Mutating a nanobody against fibroblast growth factor 1

The target was rat (Rattus norvegicus) fibroblast growth factor 1: FNLPLGNYKKPKLLYCSNGGHFLRILPDGTVDGTRDRSDQHIQLQLSAESAGEVYIKGTETGQYLAMDTEGLLYGSQTPNEECLFLERLEENHYNTYTSKKHAEKNWFVGLKKNGSCKRGPRTHYGQKAILFLPLPVSSD

The starting nanobody, numbered sequentially rather than by an antibody scheme, was: QLQLVESGGGLVQAGGSLRLSCTASGSSLLMGWFRQGPGKEREFVAYIIVIDGSTYYADSVKGRFTISRDNAKNTLYLQMNSLKSEDTAVYYCAADSADSEPGYVWGKGTRVTVSS

The two are predicted to dock like this:
């Protein structure tokens, strides 16, 4: 019996199992991954819209993670329907995030091994690319 | 294929210390400790990011436990100080393989019992 994971009080890092990158939302709206733990654009505030549904916001720029109609991840200055993700707890404490707007397509947030974004249509259950571990930001 | 072997568990009095070890037979990107207490679900204890050495702790152990790694020996440690009865659990080493699939690899576990 698992409770929803949307009640995050503190910023998190989203560590991707594929390549060990932290999800990053850059000021120009580009979304990728980096291994640089000191990067300022990897601190993310997760917030629940409802049980199992989250917004993911970069704390530095205030941009929300979003997925467009082509399955490309981008940073949005304002929350919109493309910014809602279904958060599910998987084994070993990894989470997956699927686009709520494209829920029937099962498009996941994903990073390639080199840290670039994986397009939603190229994602599917069973890939390491879609597995994220929410880690606390060190020292508080 | 990545293999993990834990050691260092045992019986200790409350307020005491133990050091757990986990030797890995291959490379990984993230290593950590989980524990499972009697009648409870397995819970996160600590992680270390292999490439830069940064560490993360569950709130329940922060300040008392220290995770560390010896790169030359490919060995993960968990130094457990100021132990409490609620720390009684089987402690599991876990690692995220550097290779593609699948996710975590688990050790067999080592039992820690804290008596009052």
């Amino acid at each position: 019996f698992n409770l929803p994971l949307g009640n995050y009080k503190k910023p998190k890092l989203l560590y991707c199992s594929n390549g060990g990158h932290f999800l990053r939302i850059l000021p120009d709206g580009t979304v990728d991954g980096t291994r640089d733990r000191s990067d300022q654009h990897i601190q993310l505030q997760l917030s629940a819209e409802s049980a199992g549904e989250v917004y993911i916001k970069g704390t530095e720029t205030g941009q929300y993670l979003a997925m467009d109609t082509e399955g490309l991840l981008y940073g949005s200055q304002t929350p919109n329907e493309e910014c809602l993700f279904l958060e599910r707890l998987e084994e070993n404490h990894y989470n997956t995030y699927t686009s709520k707007k494209h829920a029937e397509k099962n498009w996941f947030v994903g990073l390639k091994k080199n840290g670039s974004c994986k397009r939603g249509p190229r994602t599917h259950y069973g890939q390491k690319a879609i597995l994220f571990l929410p880690l606390p930001v060190s020292s508080d | 294929q990545l293999q993990l072997v834990e050691s260092g568990g045992g019986l200790v009095q409350a307020g005491g210390s133990l050091r757990l070890s986990c030797t890995a037979s291959g490379s990984s990107l993230l290593m950590g400790w989980f524990r499972q207490g009697p009648g409870k679900e397995r819970e996160f204890v600590a992680y270390i990011i292999v490439i830069d050495g940064s560490t993360y702790y569950a709130d329940s152990v922060k300040g008392r436990f220290t995770i560390s790694r010896d790169n030359a020996k490919n060995t993960l440690y968990l130094q457990m100080n100021s132990l409490k009865s609620e720390d009684t659990a089987v402690y599991y080493c876990a690692a995220d393989s550097a290779d593609s699939e699948p996710g975590y690899v688990w050790g067999k576990g080592t039992r820690v019992t804290v008596s009052s």

Every structure and every effect on binding described here came from computation, not experiment.

1. The prediction for S97P with E101D, both in the binder's CDR3 loop, put their effect on binding at about nil. Proline restricted the backbone, and aspartate shortened an acidic side chain. Neither the starting design nor this variant could be placed reliably on the target, and the start remained the working design.

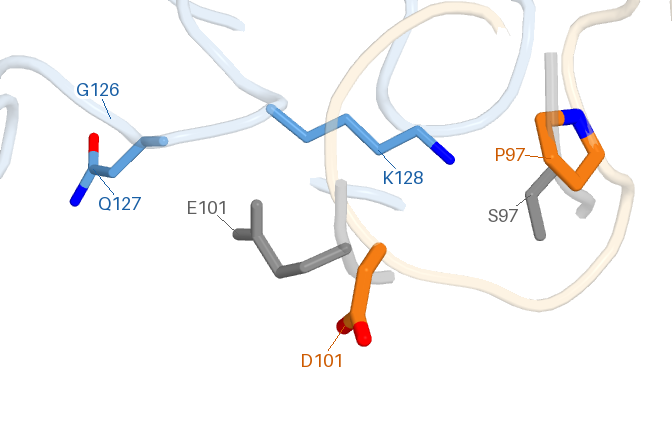
S97P and E101D near target G126, Q127 and K128, with old side chains gray, new ones orange and target residues blue. Throughout, dashed lines are the polar contacts of just the one model drawn; only those that persist from model to model count as bonds in the text.

2. The predicted effect of L29D on binding, judged against the working design, was neutral. Exchanging a hydrophobic CDR1 side chain for a small acid left the binder's placement uncertain, so there were no contacts to interpret. The mutation was not kept.

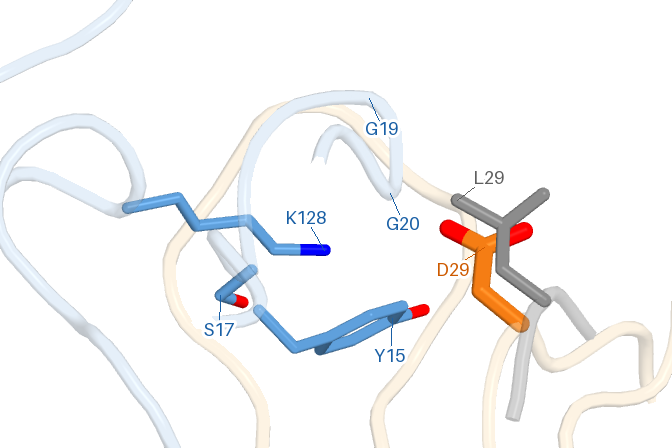
L29D with target Y15, S17, G19, G20 and K128.

3. It seemed that Y104L, in CDR3 of the working design, was inconsequential for predicted binding. The variant did acquire a defined pose: binder L104 lay against target Y94 and L133, and its backbone hydrogen-bonded to that of target N92. Leucine was a chemically reasonable partner for a ring and another leucine, but plausible contacts did not amount to a gain, and binder Y104 stayed.

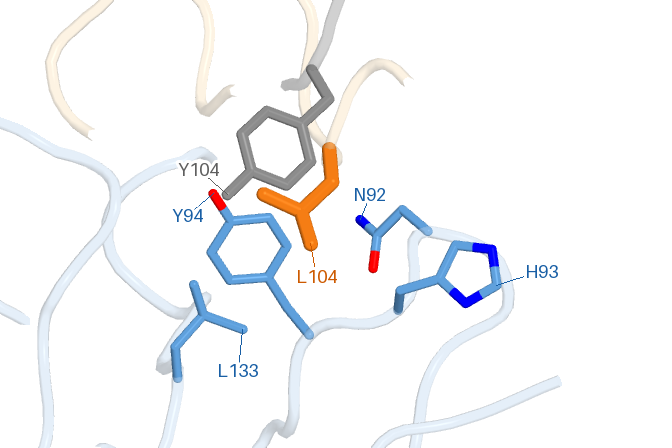
Y104L with target N92, H93, Y94 and L133.

4. The prediction for S54D, Y56K, E101Q and P102D together was unfavorable to binding. These mutations added opposite charges around CDR2 and moved an acid one place along CDR3. With no trustworthy pose before or after, the loss could not be traced to a contact, and all four were dropped.

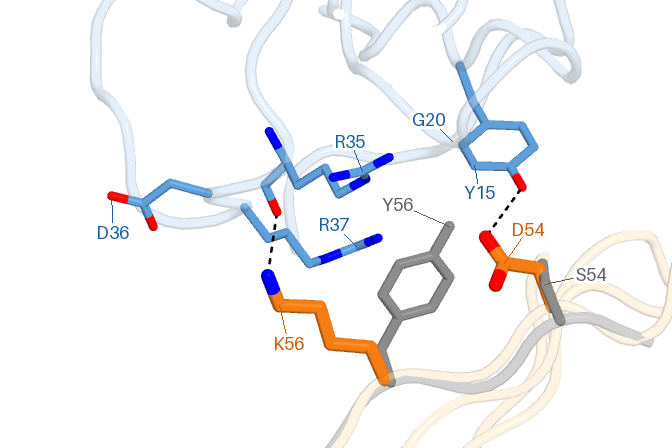
Y56K and S54D near target Y15, R35 and R37, with the old binder laid onto the new pose.

5. The computed effect of L29I, Y47L, E101N and Y104S on binding was a reduction from the working design. The binder gave up aromatic rings at the edge of CDR2 and in CDR3, along with a negative charge. Its placement remained unresolved, leaving the cause unknown, and the set was discarded.

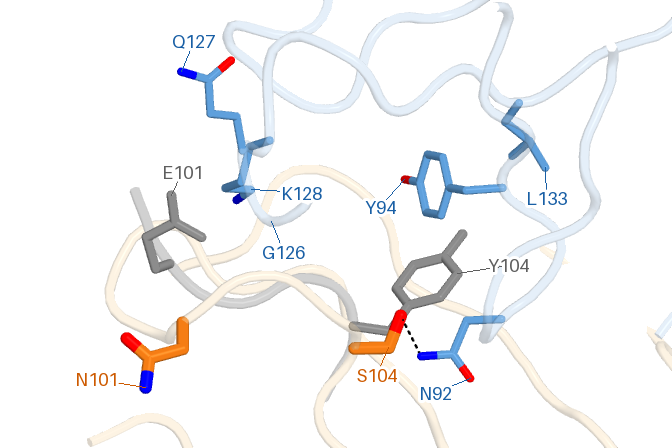
Y104S and E101N with target N92, Y94, K128 and L133.

6. Placed in the working design, L29N appeared unfavorable to predicted binding and was rejected. Asparagine is close to aspartate in size, yet aspartate had been neutral at this CDR1 position, so losing leucine was probably not the whole explanation. No dependable pose was available to account for the difference.

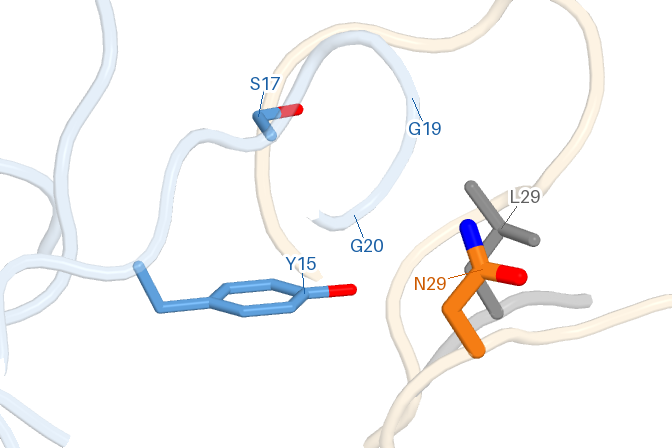
L29N with target Y15, S17, G19 and G20.

7. The prediction for L29D, S54G, D99S and Y104M, spread over all three CDRs, was strongly favorable to binding. The binder now settled into a defined pose. Its M104 rested on target Y94, and the backbone of its S99 hydrogen-bonded to target K128, while binder D29 and G54 only grazed target Y15 and R37, respectively. Methionine offered a flexible, nonpolar partner for the tyrosine ring, but no single mutation could be credited, and L29D alone had been neutral. All four entered the working design.

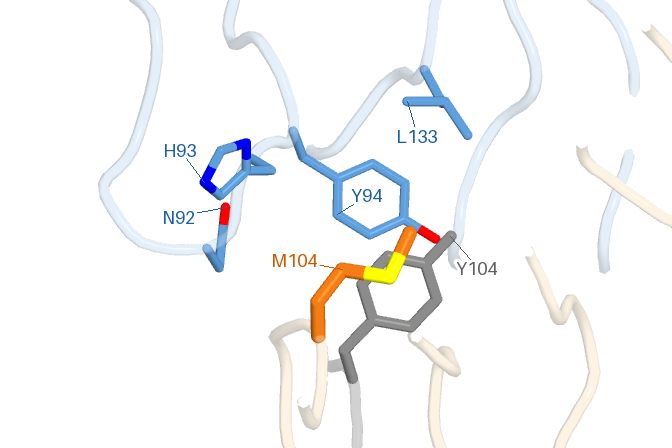
Y104M with target N92, H93, Y94 and L133.

8. Judged against the new working design, the modelled effect of G54S with E101D on binding was neutral. Binder E101 had only brushed target K128, whereas D101 formed salt bridges with target K113 and K128. Binder position 54 lost its faint contact with target R37, and the overall pose changed. The added charge pairs thus belonged to a different arrangement with no net advantage, and neither mutation was kept.

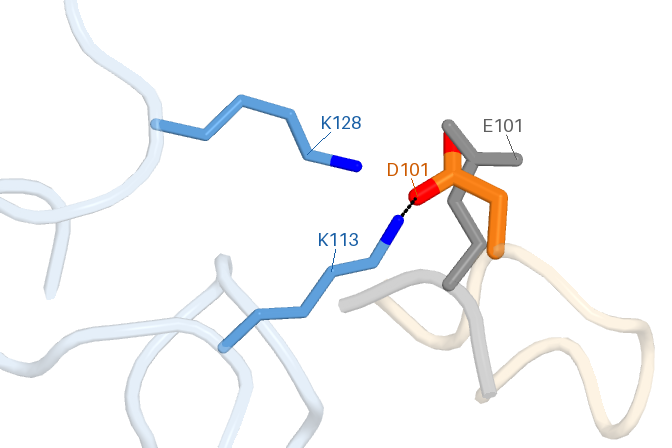
E101D near target K113 and K128, with the old binder laid onto the new pose.

9. It seemed that Y56R, D96K, A98D and S100D, placed in the working design, were highly unfavorable to predicted binding. Binder Y56 had lain against the nonpolar target residues L13, L135 and P136. Binder D96 had hydrogen-bonded to target S17 and Y94 and formed a salt bridge with target K128, which binder A98 and S100 scarcely reached. The variant had no reliable pose and was discarded. Putting a charge on the nonpolar patch and reversing one beside a lysine were both plausible causes, though neither was isolated.

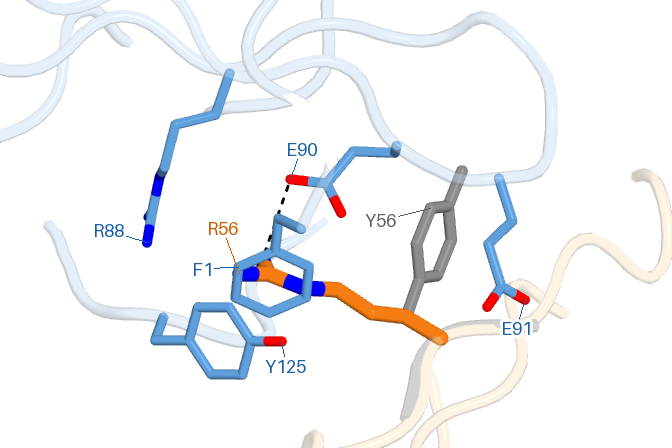
Y56R near target F1, R88, E90, E91 and Y125, with the old binder laid onto the new pose.

10. The prediction for G54H, in CDR2, was unfavorable to binding. Where glycine had hardly reached target R37, histidine pressed against it and against target S138, to which it also hydrogen-bonded. Binder E43 and F44 gained contact with target F1, and binder Y56 hydrogen-bonded to target R37. However, binder I49 and D52 lost their packing with target F22 and R37, respectively, and binder D96 lost its hydrogen bond to target S17. These losses may have outweighed the gains, and glycine stayed.

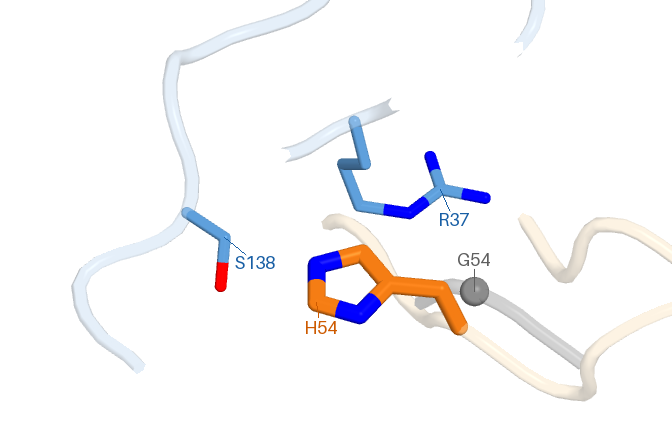
G54H with target R37 and S138.

11. The expected effect of S97P with M104F on binding, relative to the working design, was an improvement. Both CDR3 positions kept their partners: the backbone at 97 still hydrogen-bonded to target K128, and the side chain at 104 still met target Y94. Proline may have steadied the loop, and phenylalanine may have fitted the tyrosine better than flexible methionine did, but this variant could not separate the two. Both were carried forward.

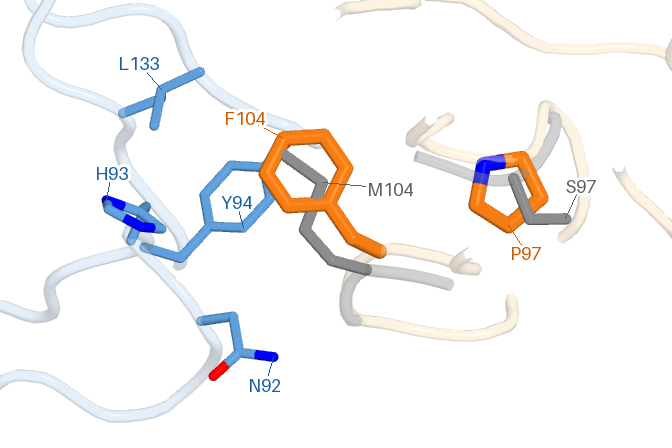
M104F and S97P with target N92, H93, Y94 and L133.

12. In the working design, G54N with Y56V appeared very damaging to predicted binding. Binder G54 had sat at the fringe of target R37, and binder Y56 had covered target L13, L135 and P136; afterwards, no pose could be trusted. Valine, though hydrophobic, may have been too short to span that patch, but the asparagine could also have been responsible. Neither was retained.

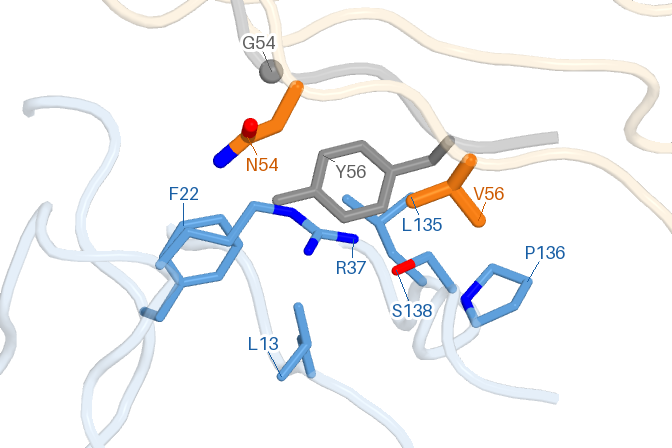
Y56V and G54N with target L13, R37, L135 and P136.

13. The prediction for G54Q alone was strongly unfavorable to binding. Glutamine made fuller contact with target R37 than glycine had, and new hydrogen bonds joined binder Y56 to target R37 and binder K62 to the backbone of target D140. Meanwhile, binder F44, D52 and Y56 lost their packing against target P136, R37 and L13, respectively. Exposed hydrogen bonds compete with water and may have been poor compensation, although the contacts did not clearly explain so large a drop. Glycine again stayed.

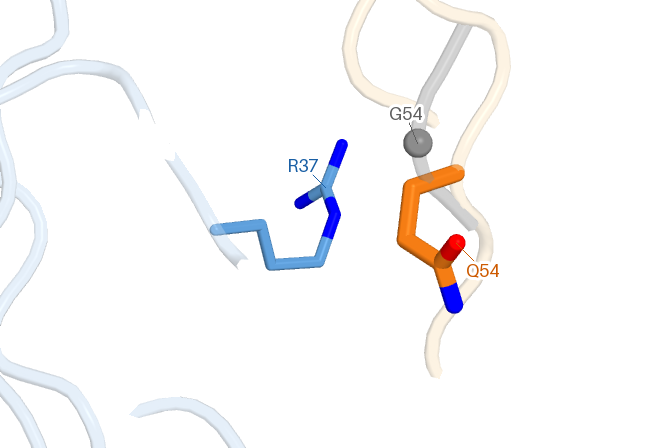
G54Q with target R37.

14. The computed effect of Y47F on binding, judged against the working design, was an improvement. This mutation at the edge of CDR2 removed only a hydroxyl, and the ring still lay on target L133 and L135. A wholly nonpolar ring probably suited those leucines better, since burying a hydroxyl without a partner is costly. Binder L30 lost contact with target L133, so the gain did not reflect added contacts. F47 joined the working design.

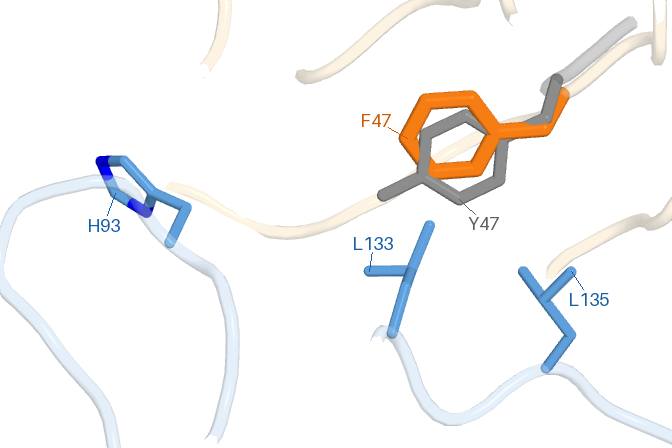
Y47F with target H93, L133 and L135.

15. It seemed that P97T with G103Q, in CDR3 of the working design, was unfavorable to modelled binding. Binder T97 kept the backbone hydrogen bond to target K128. Binder G103 had skimmed target N92, Y94 and L131, while Q103 skimmed only N92. Binder P102 gained contacts with target N92, G126 and K128, but binder F47 came away from target L135. That loss, or altered backbone preferences without proline and glycine, may have been the cost. The pair was dropped.

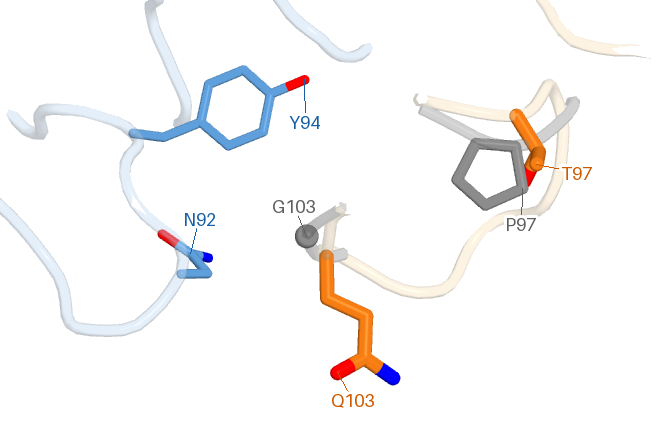
P97T and G103Q with target N92 and Y94.

16. The prediction for F47S, S99W, P102E and F104V showed a large loss of binding. Two binder rings disappeared: F47 from target L133 and L135, and F104 from target H93 and Y94. Bulky tryptophan replaced binder S99, whose backbone had bonded to target K128, and an acid replaced binder P102, which had lightly touched target G126, K128 and L131. The variant had no dependable pose and was rejected. Lost aromatic packing was a likely contributor, though not an isolated one.

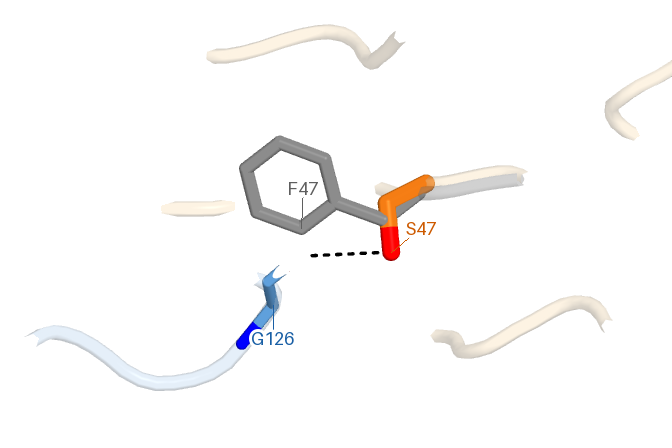
F47S near target G126, with the old binder laid onto the new pose.

17. Against the working design, the predicted effect of F104M on binding was a reduction. Phenylalanine had contacted target H93 and Y94, whereas methionine contacted target N92 and Y94. New contacts from binder T55 and Y56 to target S139, and from binder Y56 to target R37, did not make up the difference. This reversal isolated position 104, suggesting that its ring suited the two target rings and had contributed in variant 11. F104 stayed.

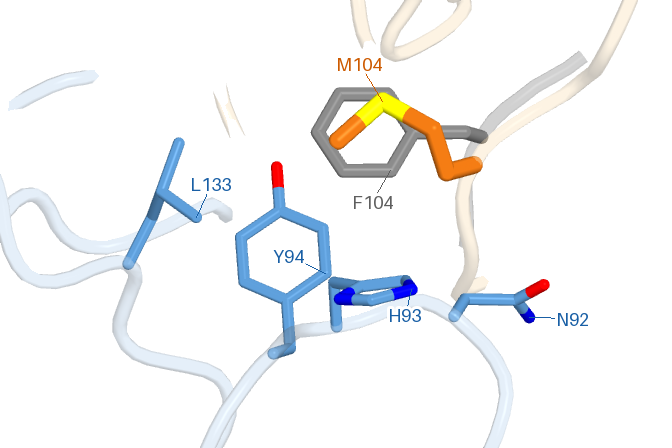
F104M with target N92, H93, Y94 and L133.

18. Placed in the working design, D52Q, P97Y, P102D and G103H appeared severely unfavorable to predicted binding. D52Q removed the CDR2 charge that had paired with target R37. The others remodelled CDR3, where the backbone of binder P97 had bonded to target K128 and binder P102 and G103 had made only glancing contacts. No reliable pose remained, perhaps because of the missing salt bridge, a crowded loop or both. None was kept.

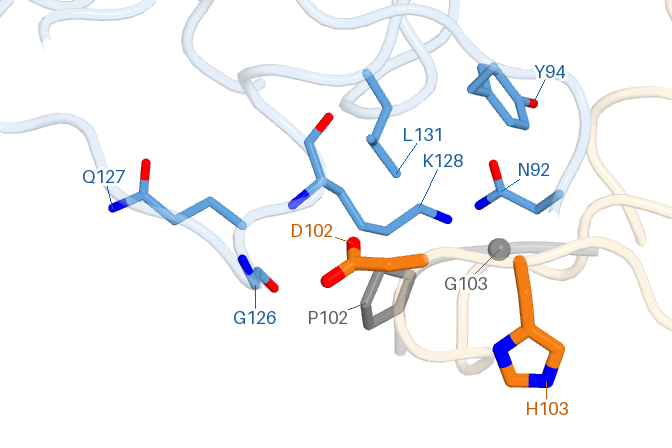
P102D and G103H with target N92, Y94, G126, K128 and L131.

19. The prediction for G54Y showed essentially no effect on binding. In place of glycine's slight contact with target R37, tyrosine lay against target R37, L135, S138 and S139 and hydrogen-bonded to the backbone of target P136. The pose shifted: binder T55 gained hydrogen bonds to target S139, and binder F44 moved from target P136 to H93, while binder R42 and F47 lost their packing on target H93 and L135, respectively. Gains and losses apparently cancelled, so bulk alone could not explain the histidine and glutamine results. Glycine was retained.

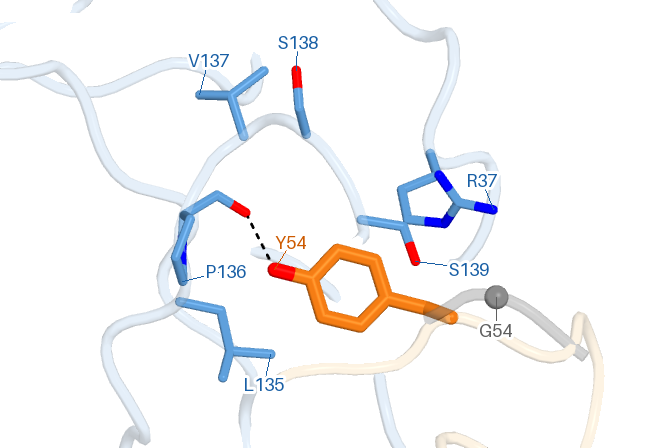
G54Y with target R37, L135, P136, S138 and S139.

The best design overall was variant 14, carrying L29D, Y47F, S54G, S97P, D99S and Y104F relative to the start. It had a confidently modelled interface and was predicted to bind far better than the starting design.

Its sequence was: QLQLVESGGGLVQAGGSLRLSCTASGSSDLMGWFRQGPGKEREFVAFIIVIDGGTYYADSVKGRFTISRDNAKNTLYLQMNSLKSEDTAVYYCAADPASSEPGFVWGKGTRVTVSS

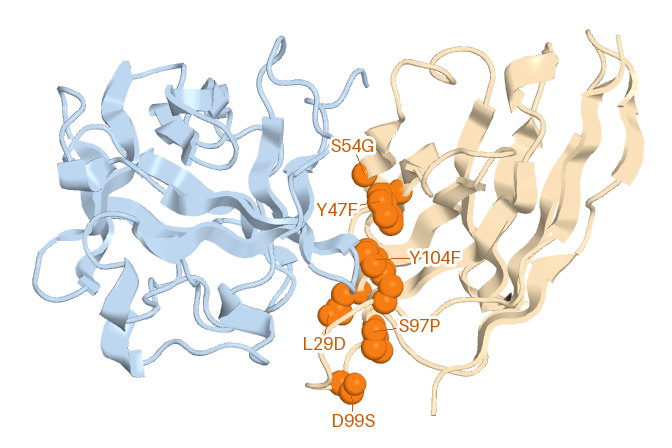
The whole final complex, with the target pale blue, the binder pale orange and side chains that differ from the start as orange spheres.

Taken together, the predictions favored aromatic binder side chains on the target's nonpolar and aromatic surface. The clearest evidence came from single mutations: phenylalanine outperformed tyrosine at binder position 47, against target L133 and L135, and methionine at 104, against target H93 and Y94. Binder Y56 covered target L13, L135, P136 and S138, and every variant replacing it fared worse, though always with other mutations present. Further packing came from binder L30 and I49 on target Y15, binder I49 on target F22, binder F44 on target P136, and binder R42 and W106 on target H93.

Around this packing, the favored design met basic target residues with acids: binder D52, D59 and D96 paired with target R37, K10 and K128, respectively. Binder D96 also hydrogen-bonded to target S17 and Y94, and the backbones of binder P97 and S99 bonded to target K128. The individual worth of these polar contacts was not isolated.

The predictions favored keeping glycine at binder position 54, where tyrosine was tolerated but histidine and especially glutamine were not. They disfavored combinations that stripped away the interface rings, removed the paired acids or replaced the CDR3 prolines and glycine. New contacts gained at the expense of established packing repeatedly failed to improve predicted binding.